The starting design is a 77-residue helical minibinder modelled against a LuxR family transcriptional regulator from Salmonella enterica.

Target sequence: MTDLPQTNQTSRSREIRQGSLIVTVRDTDMLTPLELEMVCYLLQGFSLSQIACLRHRSIKTVSIQKQQACRKLGCASTATLLLALLDNGIVTLRRAGDGNRA

Starting design: MSEEFKNIIKEELKKLKKVMKEGGLDKEEKKSLFRIFMRQMKIAAEELGVSPEEAKEFKKETKKEMIMLMKEEAKNQ

Modelled complex:
């Protein structure tokens, strides 16, 4: 089983493709654009250290940003992030080819 | 710490199972969603300082439950 999702689409961080599943992250008033970007990285499976490298920030700064996003979403940790996003309607799921394709 | 992590995982897995049952997802989509879930758990384990052995154990248990869920849905109706 391949562990390599379609993560090279950083320019389209609002859609995450995993096999035939498209995870769409919508704009929302709950999160700032930077917080949404953080969420997209985390859903793609990037660690906090990887995100810090990508954003040219310290790990502490990125960790604070993640905590801020999680607090607004009502999630206690990254472990609860995906389901909180689905519950809030910020994330939706669709099949590749079920309307708009990447 | 490890008890906190396990409890979080169990609660989130219950929610994930519900989404998979009610969401109209096919088998491949469920696998993909589960894979994303497991990546979130790995990141959370690192944040909480969970040992590699504890993380491996939760992974094994979580995969076992997911496999059983997919088998039940495959033969259900």
């Amino acid at each position: 089983m391949t562990d390599l999702p379609q993560t090279n689409q950083t320019s389209r961080s609002r859609e995450i493709r995993q096999g035939s599943l498209i995870v769409t992250v919508r704009d929302t008033d709950m999160l700032t654009p930077l917080e949404l970007e953080m969420v997209c990285y985390l859903l793609q499976g990037f660690s906090l250290s990887q995100i810090a490298c990508l954003r040219h920030r310290s790990i502490k700064t990125v960790s604070i940003q993640k905590q801020q996003a999680c607090r607004k979403l009502g999630c206690a940790s990254t472990a609860t992030l995906l389901l909180a996003l689905l519950d809030n309607g910020i994330v939706t799921l669709r099949r590749a080819g079920d309307g708009n394709r990447a | 710490m490890s008890e906190e992590f396990k409890n979080i995982i169990k609660e989130e897995l219950k929610k994930l199972k519900k989404v998979m049952k009610e969401g109209g997802l096919d088998k491949e989509e469920k696998k993909s969603l589960f894979r994303i879930f497991m990546r979130q758990m790995k990141i959370a384990a690192e944040e909480l300082g969970v040992s590699p052995e504890e993380a491996k154990e939760f992974k094994k248990e979580t995969k076992k439950e997911m496999i059983m869920l997919m088998k039940e849905e495959a033969k259900n109706q």

The binder's helix 2 provides most of the interface. At one end, its E29 and S32 meet a strand region of the target that includes Q18, L21 and R95. In the middle, its L33 and I36 rest against target L82. Farther along, its Q40, I43 and A44 gather around target T78, and its E47 forms a salt bridge with target K66. From helix 1, the binder's E12 and K15 lean on target T80 and L83.

All structures and effects described here are computed, from predicted complexes assessed at the interface, and none is measured. Each step edits the current lead and is compared with it.

The first step combines E29D, S32N and E47R in helix 2, and the variant is predicted to bind worse. In the starting design, binder E29 pairs with target R95, binder S32 hydrogen bonds to the backbone of target Q18, and binder E47 pairs with target K66. Aspartate shortens the reach toward R95, asparagine needs more room than serine, and arginine sets a positive charge near K66. Any of these could hurt, but the model cannot place the variant reliably, so its contacts are unknown. The starting design remains the current lead.

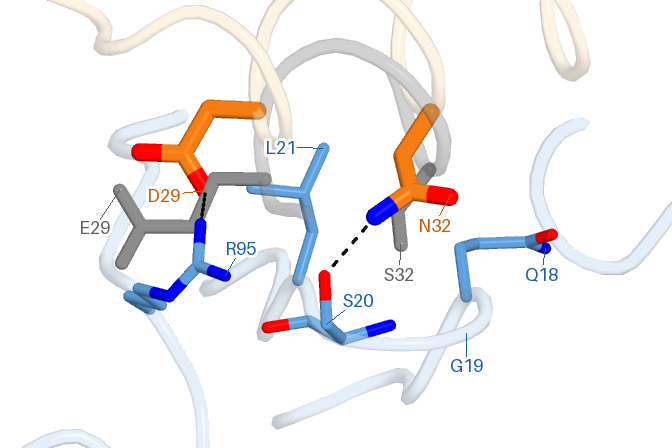
E29D and S32N near target Q18, L21 and R95, with old side chains in gray, new ones in orange and target residues in blue. Throughout, dashed lines are the polar contacts of just the one model drawn; the description keeps to bonds found in a majority of the models.

Next comes I43L in helix 2, which is expected to enhance affinity greatly. The isoleucine touches target L42, G45 and T78. The leucine keeps L42 and T78 and meets the target's loop at F46 and S47 in place of G45. The two side chains are the same size, but leucine branches farther from the backbone, which probably fits this hollow better and also suits a helix. The edit is carried forward.

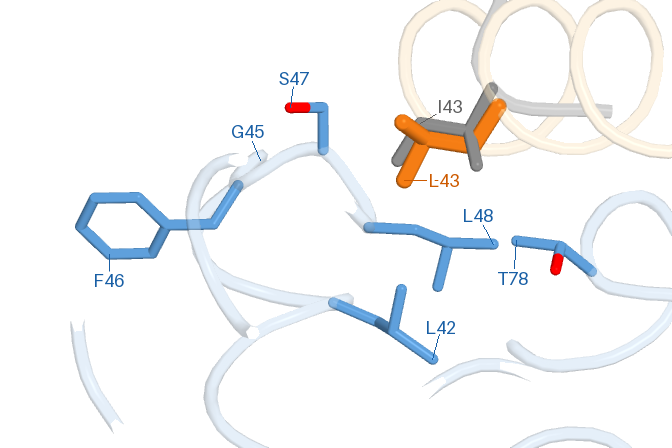
I43L beside target L42, G45, F46, S47 and T78.

R35E, also in helix 2, is predicted to be beneficial. Where the arginine simply lies against target Q18, the glutamate forms a hydrogen bond with it, and binder R39 gains a contact with target Q44. A carboxylate is a good acceptor for a glutamine's amide hydrogens, which may account for the gain. E35 joins the current lead.

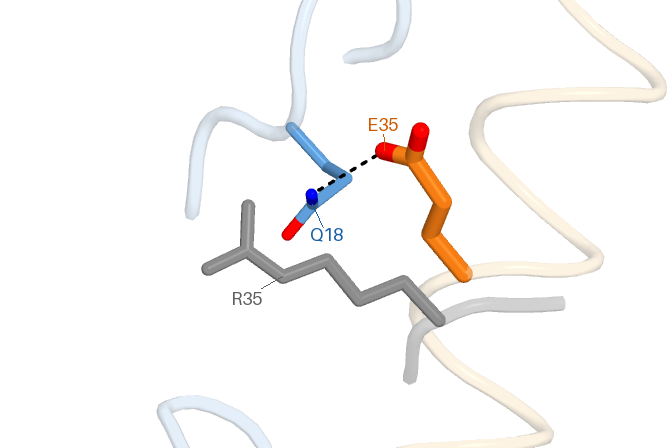
R35E next to target Q18.

With E12L in helix 1, the design is far less likely to bind, by the model. The glutamate rests against target T80, while the leucine variant has no dependable modelled position. Although a hydrophobic residue can look like an easy way to add packing, this site beside a threonine may prefer a polar tip or an unbranched stem. The current lead keeps E12.

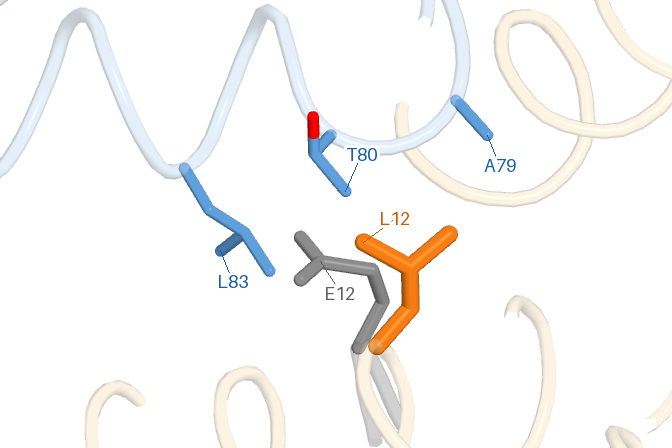
E12L near target A79, T80 and L83.

The following step makes F37I, R39S and E47T in helix 2, a set predicted to be strongly deleterious. In the current lead, binder F37 touches target L83, binder R39 hydrogen bonds to target Q18 and the backbone of target L43, and binder E47 bonds with target K66 and T78. Each replacement is shorter and may fall short of those partners. No trustworthy complex emerges, so the loss cannot be assigned to one edit, and the set is dropped.

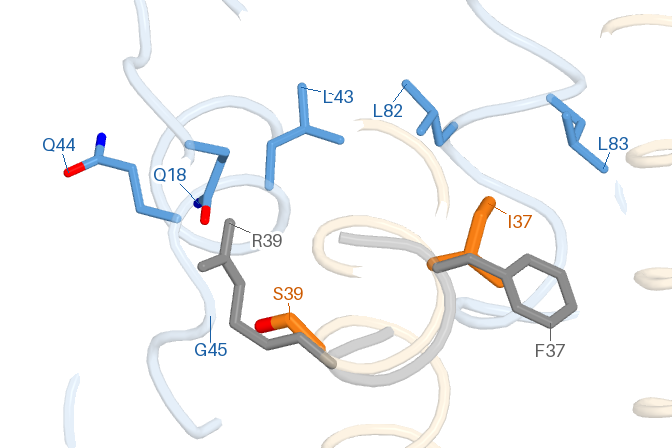
R39S and F37I with target Q18, L43, Q44, G45, L82 and L83.

Q40N, in helix 2, is superior by the score. Both amides hydrogen bond to the backbone of target L42, but the shorter asparagine nestles against target T78 rather than target L43. Elsewhere, binder L33 picks up target L82, while binder F37 and M41 lose their contacts with target L83 and A79. Keeping the same bond with a less flexible side chain may be what helps. The variant becomes the current lead.

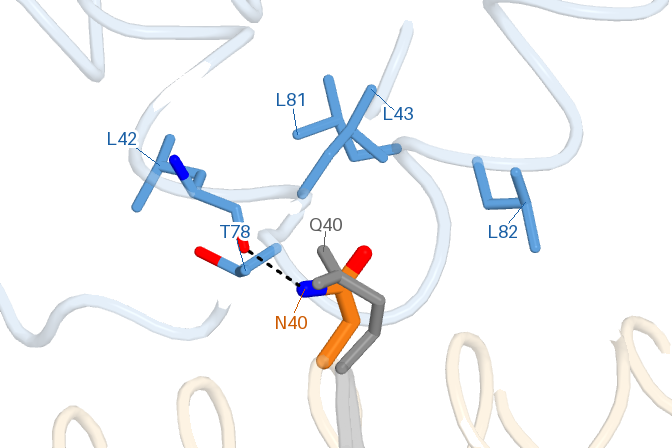
Q40N among target L42, L43, T78, L81 and L82.

I8L in helix 1, together with E28D and M41V in helix 2, is predicted to bind better. Binder I8 only grazes target T80, whereas L8 settles against it, and binder F37 recovers its contact with target L83. Positions 28 and 41 stay at the fringe of target S20 and A79, respectively, before and after. The added packing is a plausible explanation, though no variant separates the edits. All three are carried forward.

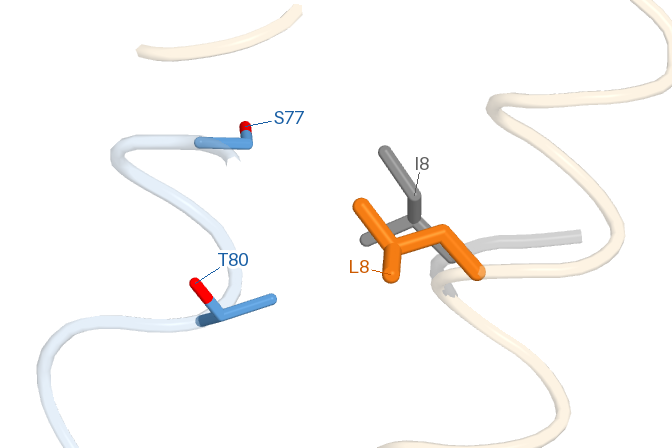
I8L beside target S77 and T80.

E29Y in helix 2 is expected to reduce affinity sharply. The glutamate lies along target L21 and R95 and forms a salt bridge with the arginine. Tyrosine removes that charge and adds a bulky ring, and the model no longer finds a convincing arrangement. Because the edit stands alone, it points directly to this position, where both charge and a slim shape probably matter. E29 stays.

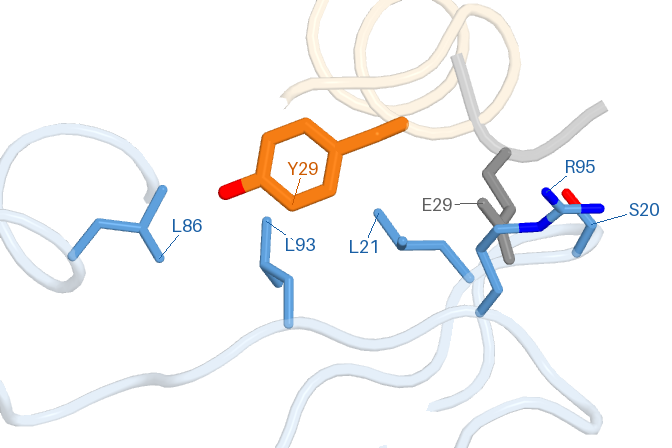
E29Y near target S20, L21, L93 and R95.

K17V in helix 1 is predicted to be neutral. Neither residue makes lasting contact with the target. Elsewhere, binder E12 gains target L83, binder L33 loses target L82, and binder E35 loses its hydrogen bond to target Q18. These shifts have no evident net effect, and the current lead is unchanged.

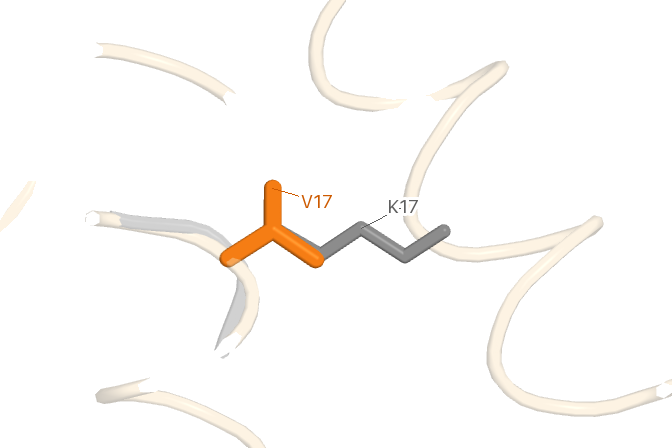
K17V, with no target residue near enough to be shown.

The next step brings together I9V in helix 1, R39K in helix 2 and E65D in helix 3, and leaves predicted binding about the same. Binder position 9 only skims target A79 with either residue, and position 65 has no stable contact. Lysine at 39 keeps the hydrogen bond to target Q18 and the contact with target G45, but gives up the bond to the backbone of target L43. The bond from binder E35 to target Q18 also disappears. These conservative edits appear tolerated, but are not adopted.

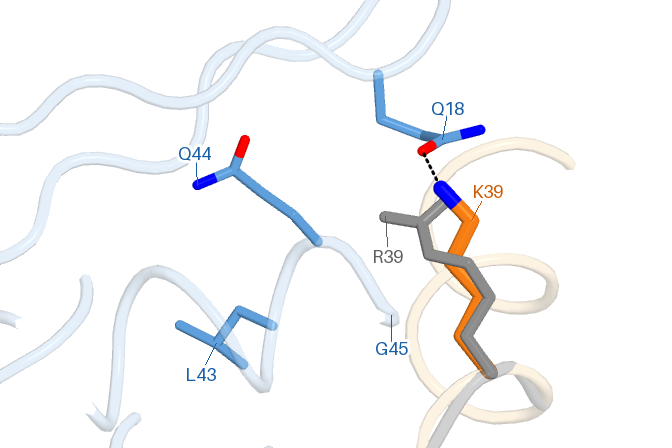
R39K near target Q18, L43, Q44 and G45.

For I36V in helix 2, the model predicts much worse binding. The isoleucine presses against target Q18 in the current lead, and the valine variant cannot be positioned with confidence. Valine is just one carbon smaller, so the inference is that this site depends on being closely filled. An edit that is chemically conservative can still be costly within an interface, and I36 is retained.

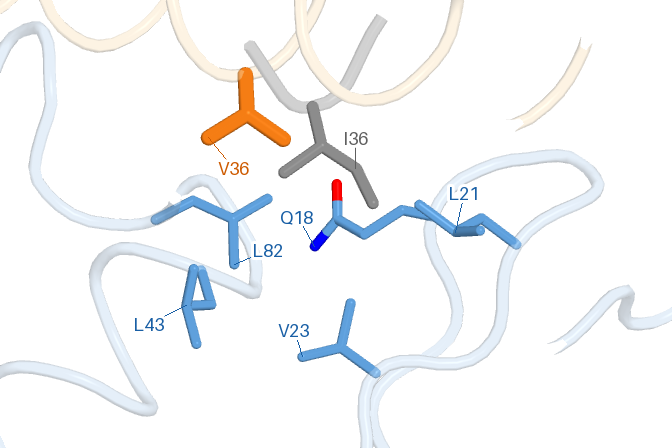
I36V facing target Q18, L21, V23, L43 and L82.

A variant with E12L in helix 1, G24Q in the following loop and L33Y in helix 2 is far inferior by the score. In the current lead, binder E12 touches target T80, the backbone of binder G24 hydrogen bonds to target R95, and binder L33 sits among target L21, L82 and L93. The variant yields no reliable complex. Glutamine might strain the loop and tyrosine might crowd the hydrophobic patch, but E12L is already strongly unfavorable alone, so this step says little about the other two. None is kept.

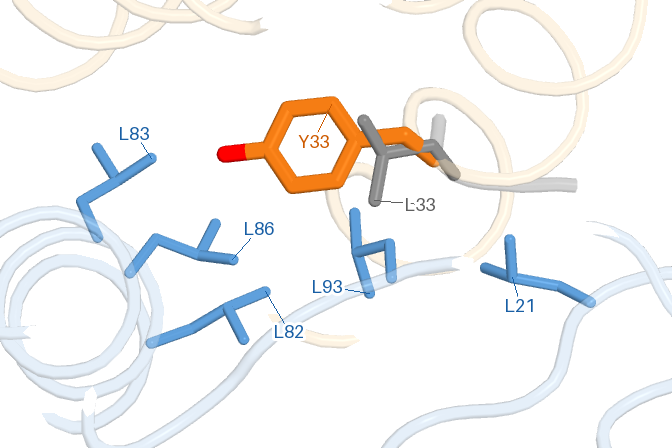
L33Y amid target L21, L82, L83, L86 and L93.

L16E in helix 1, with E29L and I36M in helix 2, makes the design much less likely to bind, by the model. Binder L16 rests on target L83, which E16 hardly reaches. Leucine at 29 touches target S20, L21 and R95 but cannot form the salt bridge. Methionine at 36 keeps target Q18 and extends to target V23 and L82. Elsewhere, binder E47 gains target L48, binder F5 loses target A79, and binder N40 loses its bond to the backbone of target L42. The added packing evidently does not make up for what is lost, although the edits cannot be judged separately. The current lead stands.

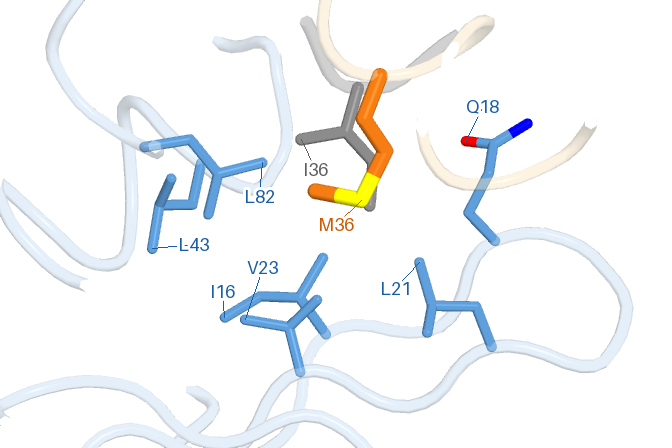
I36M with target Q18, L21, V23, L43 and L82.

E12Q in helix 1 is expected to leave affinity essentially unchanged. Glutamine lies against target T80 just as glutamate does. Read alongside E12L, this suggests that the position needs no negative charge but favors a long side chain with a polar end. With no gain, E12 remains.

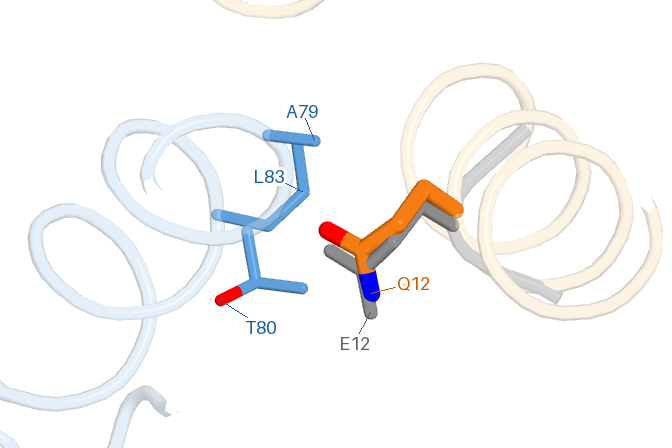
E12Q near target A79, T80 and L83.

The combination of L16F in helix 1 with E29T and E47L in helix 2 is predicted to be highly deleterious. It puts a larger ring where binder L16 meets target L83 and removes the acids that pair with target R95 and K66. Leucine at 47 also cannot hydrogen bond to target T78. The model offers no dependable placement, so the loss of these polar anchors is only a likely cause. The edits are discarded.

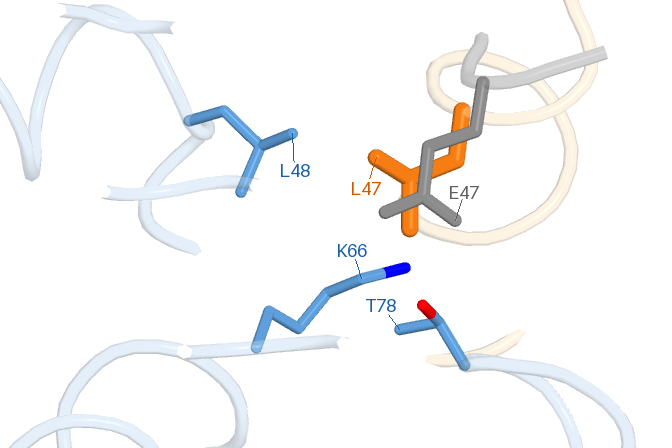
E47L near target L48, K66 and T78, with the variant overlaid on the earlier design's pose.

R39K on its own, in helix 2, is level with the current lead by the score. Lysine again preserves the contacts with target Q18 and G45 and loses the bond to the backbone of target L43, while the binder's own L43 slips off target G45. That backbone bond therefore seems dispensable when a long basic side chain remains. The edit is not taken up.

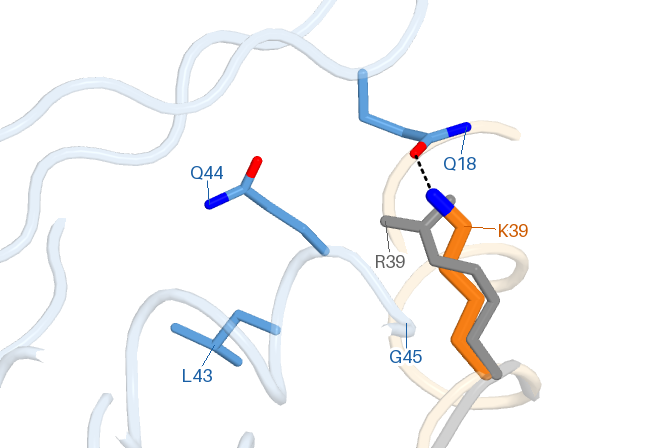
R39K beside target Q18, L43, Q44 and G45.

The best design overall carries I8L, E28D, R35E, Q40N, M41V and I43L. It is predicted to bind far better than the starting design, and its interface is modelled with confidence.

Final design: MSEEFKNLIKEELKKLKKVMKEGGLDKDEKKSLFEIFMRNVKLAAEELGVSPEEAKEFKKETKKEMIMLMKEEAKNQ

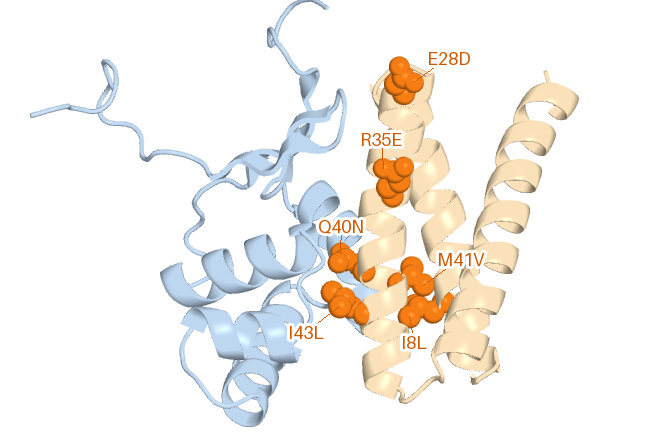
The whole final complex, with the target in pale blue, the binder in pale orange and side chains that differ from the start as orange spheres.

Against this target, the predictions favor a closely fitted helix 2. Leucine at binder position 43, against target L42, T78 and the G45 to S47 loop, gives the largest single-edit gain. Position 36 favors isoleucine over the smaller valine, and position 40 favors asparagine bonded to the backbone of target L42. Around target Q18, the model prefers glutamate to arginine at binder position 35 and accepts either arginine or lysine at 39.

The predictions also favor glutamates at binder positions 29 and 47, facing target R95 and K66. Every variant that replaces either fares worse, though only position 29 is tested alone. Between them, binder L33 and F37 cover the target's leucine-rich surface, supported from helix 1 by L8 on target T80 and L16 on target L83, but the evidence for these residues comes from contacts and combined edits. Binder position 12 accepts glutamate or glutamine. The changes to avoid, by the model, are leucine at 12, a smaller side chain at 36, and trading the salt bridges for bulk or hydrophobic contact.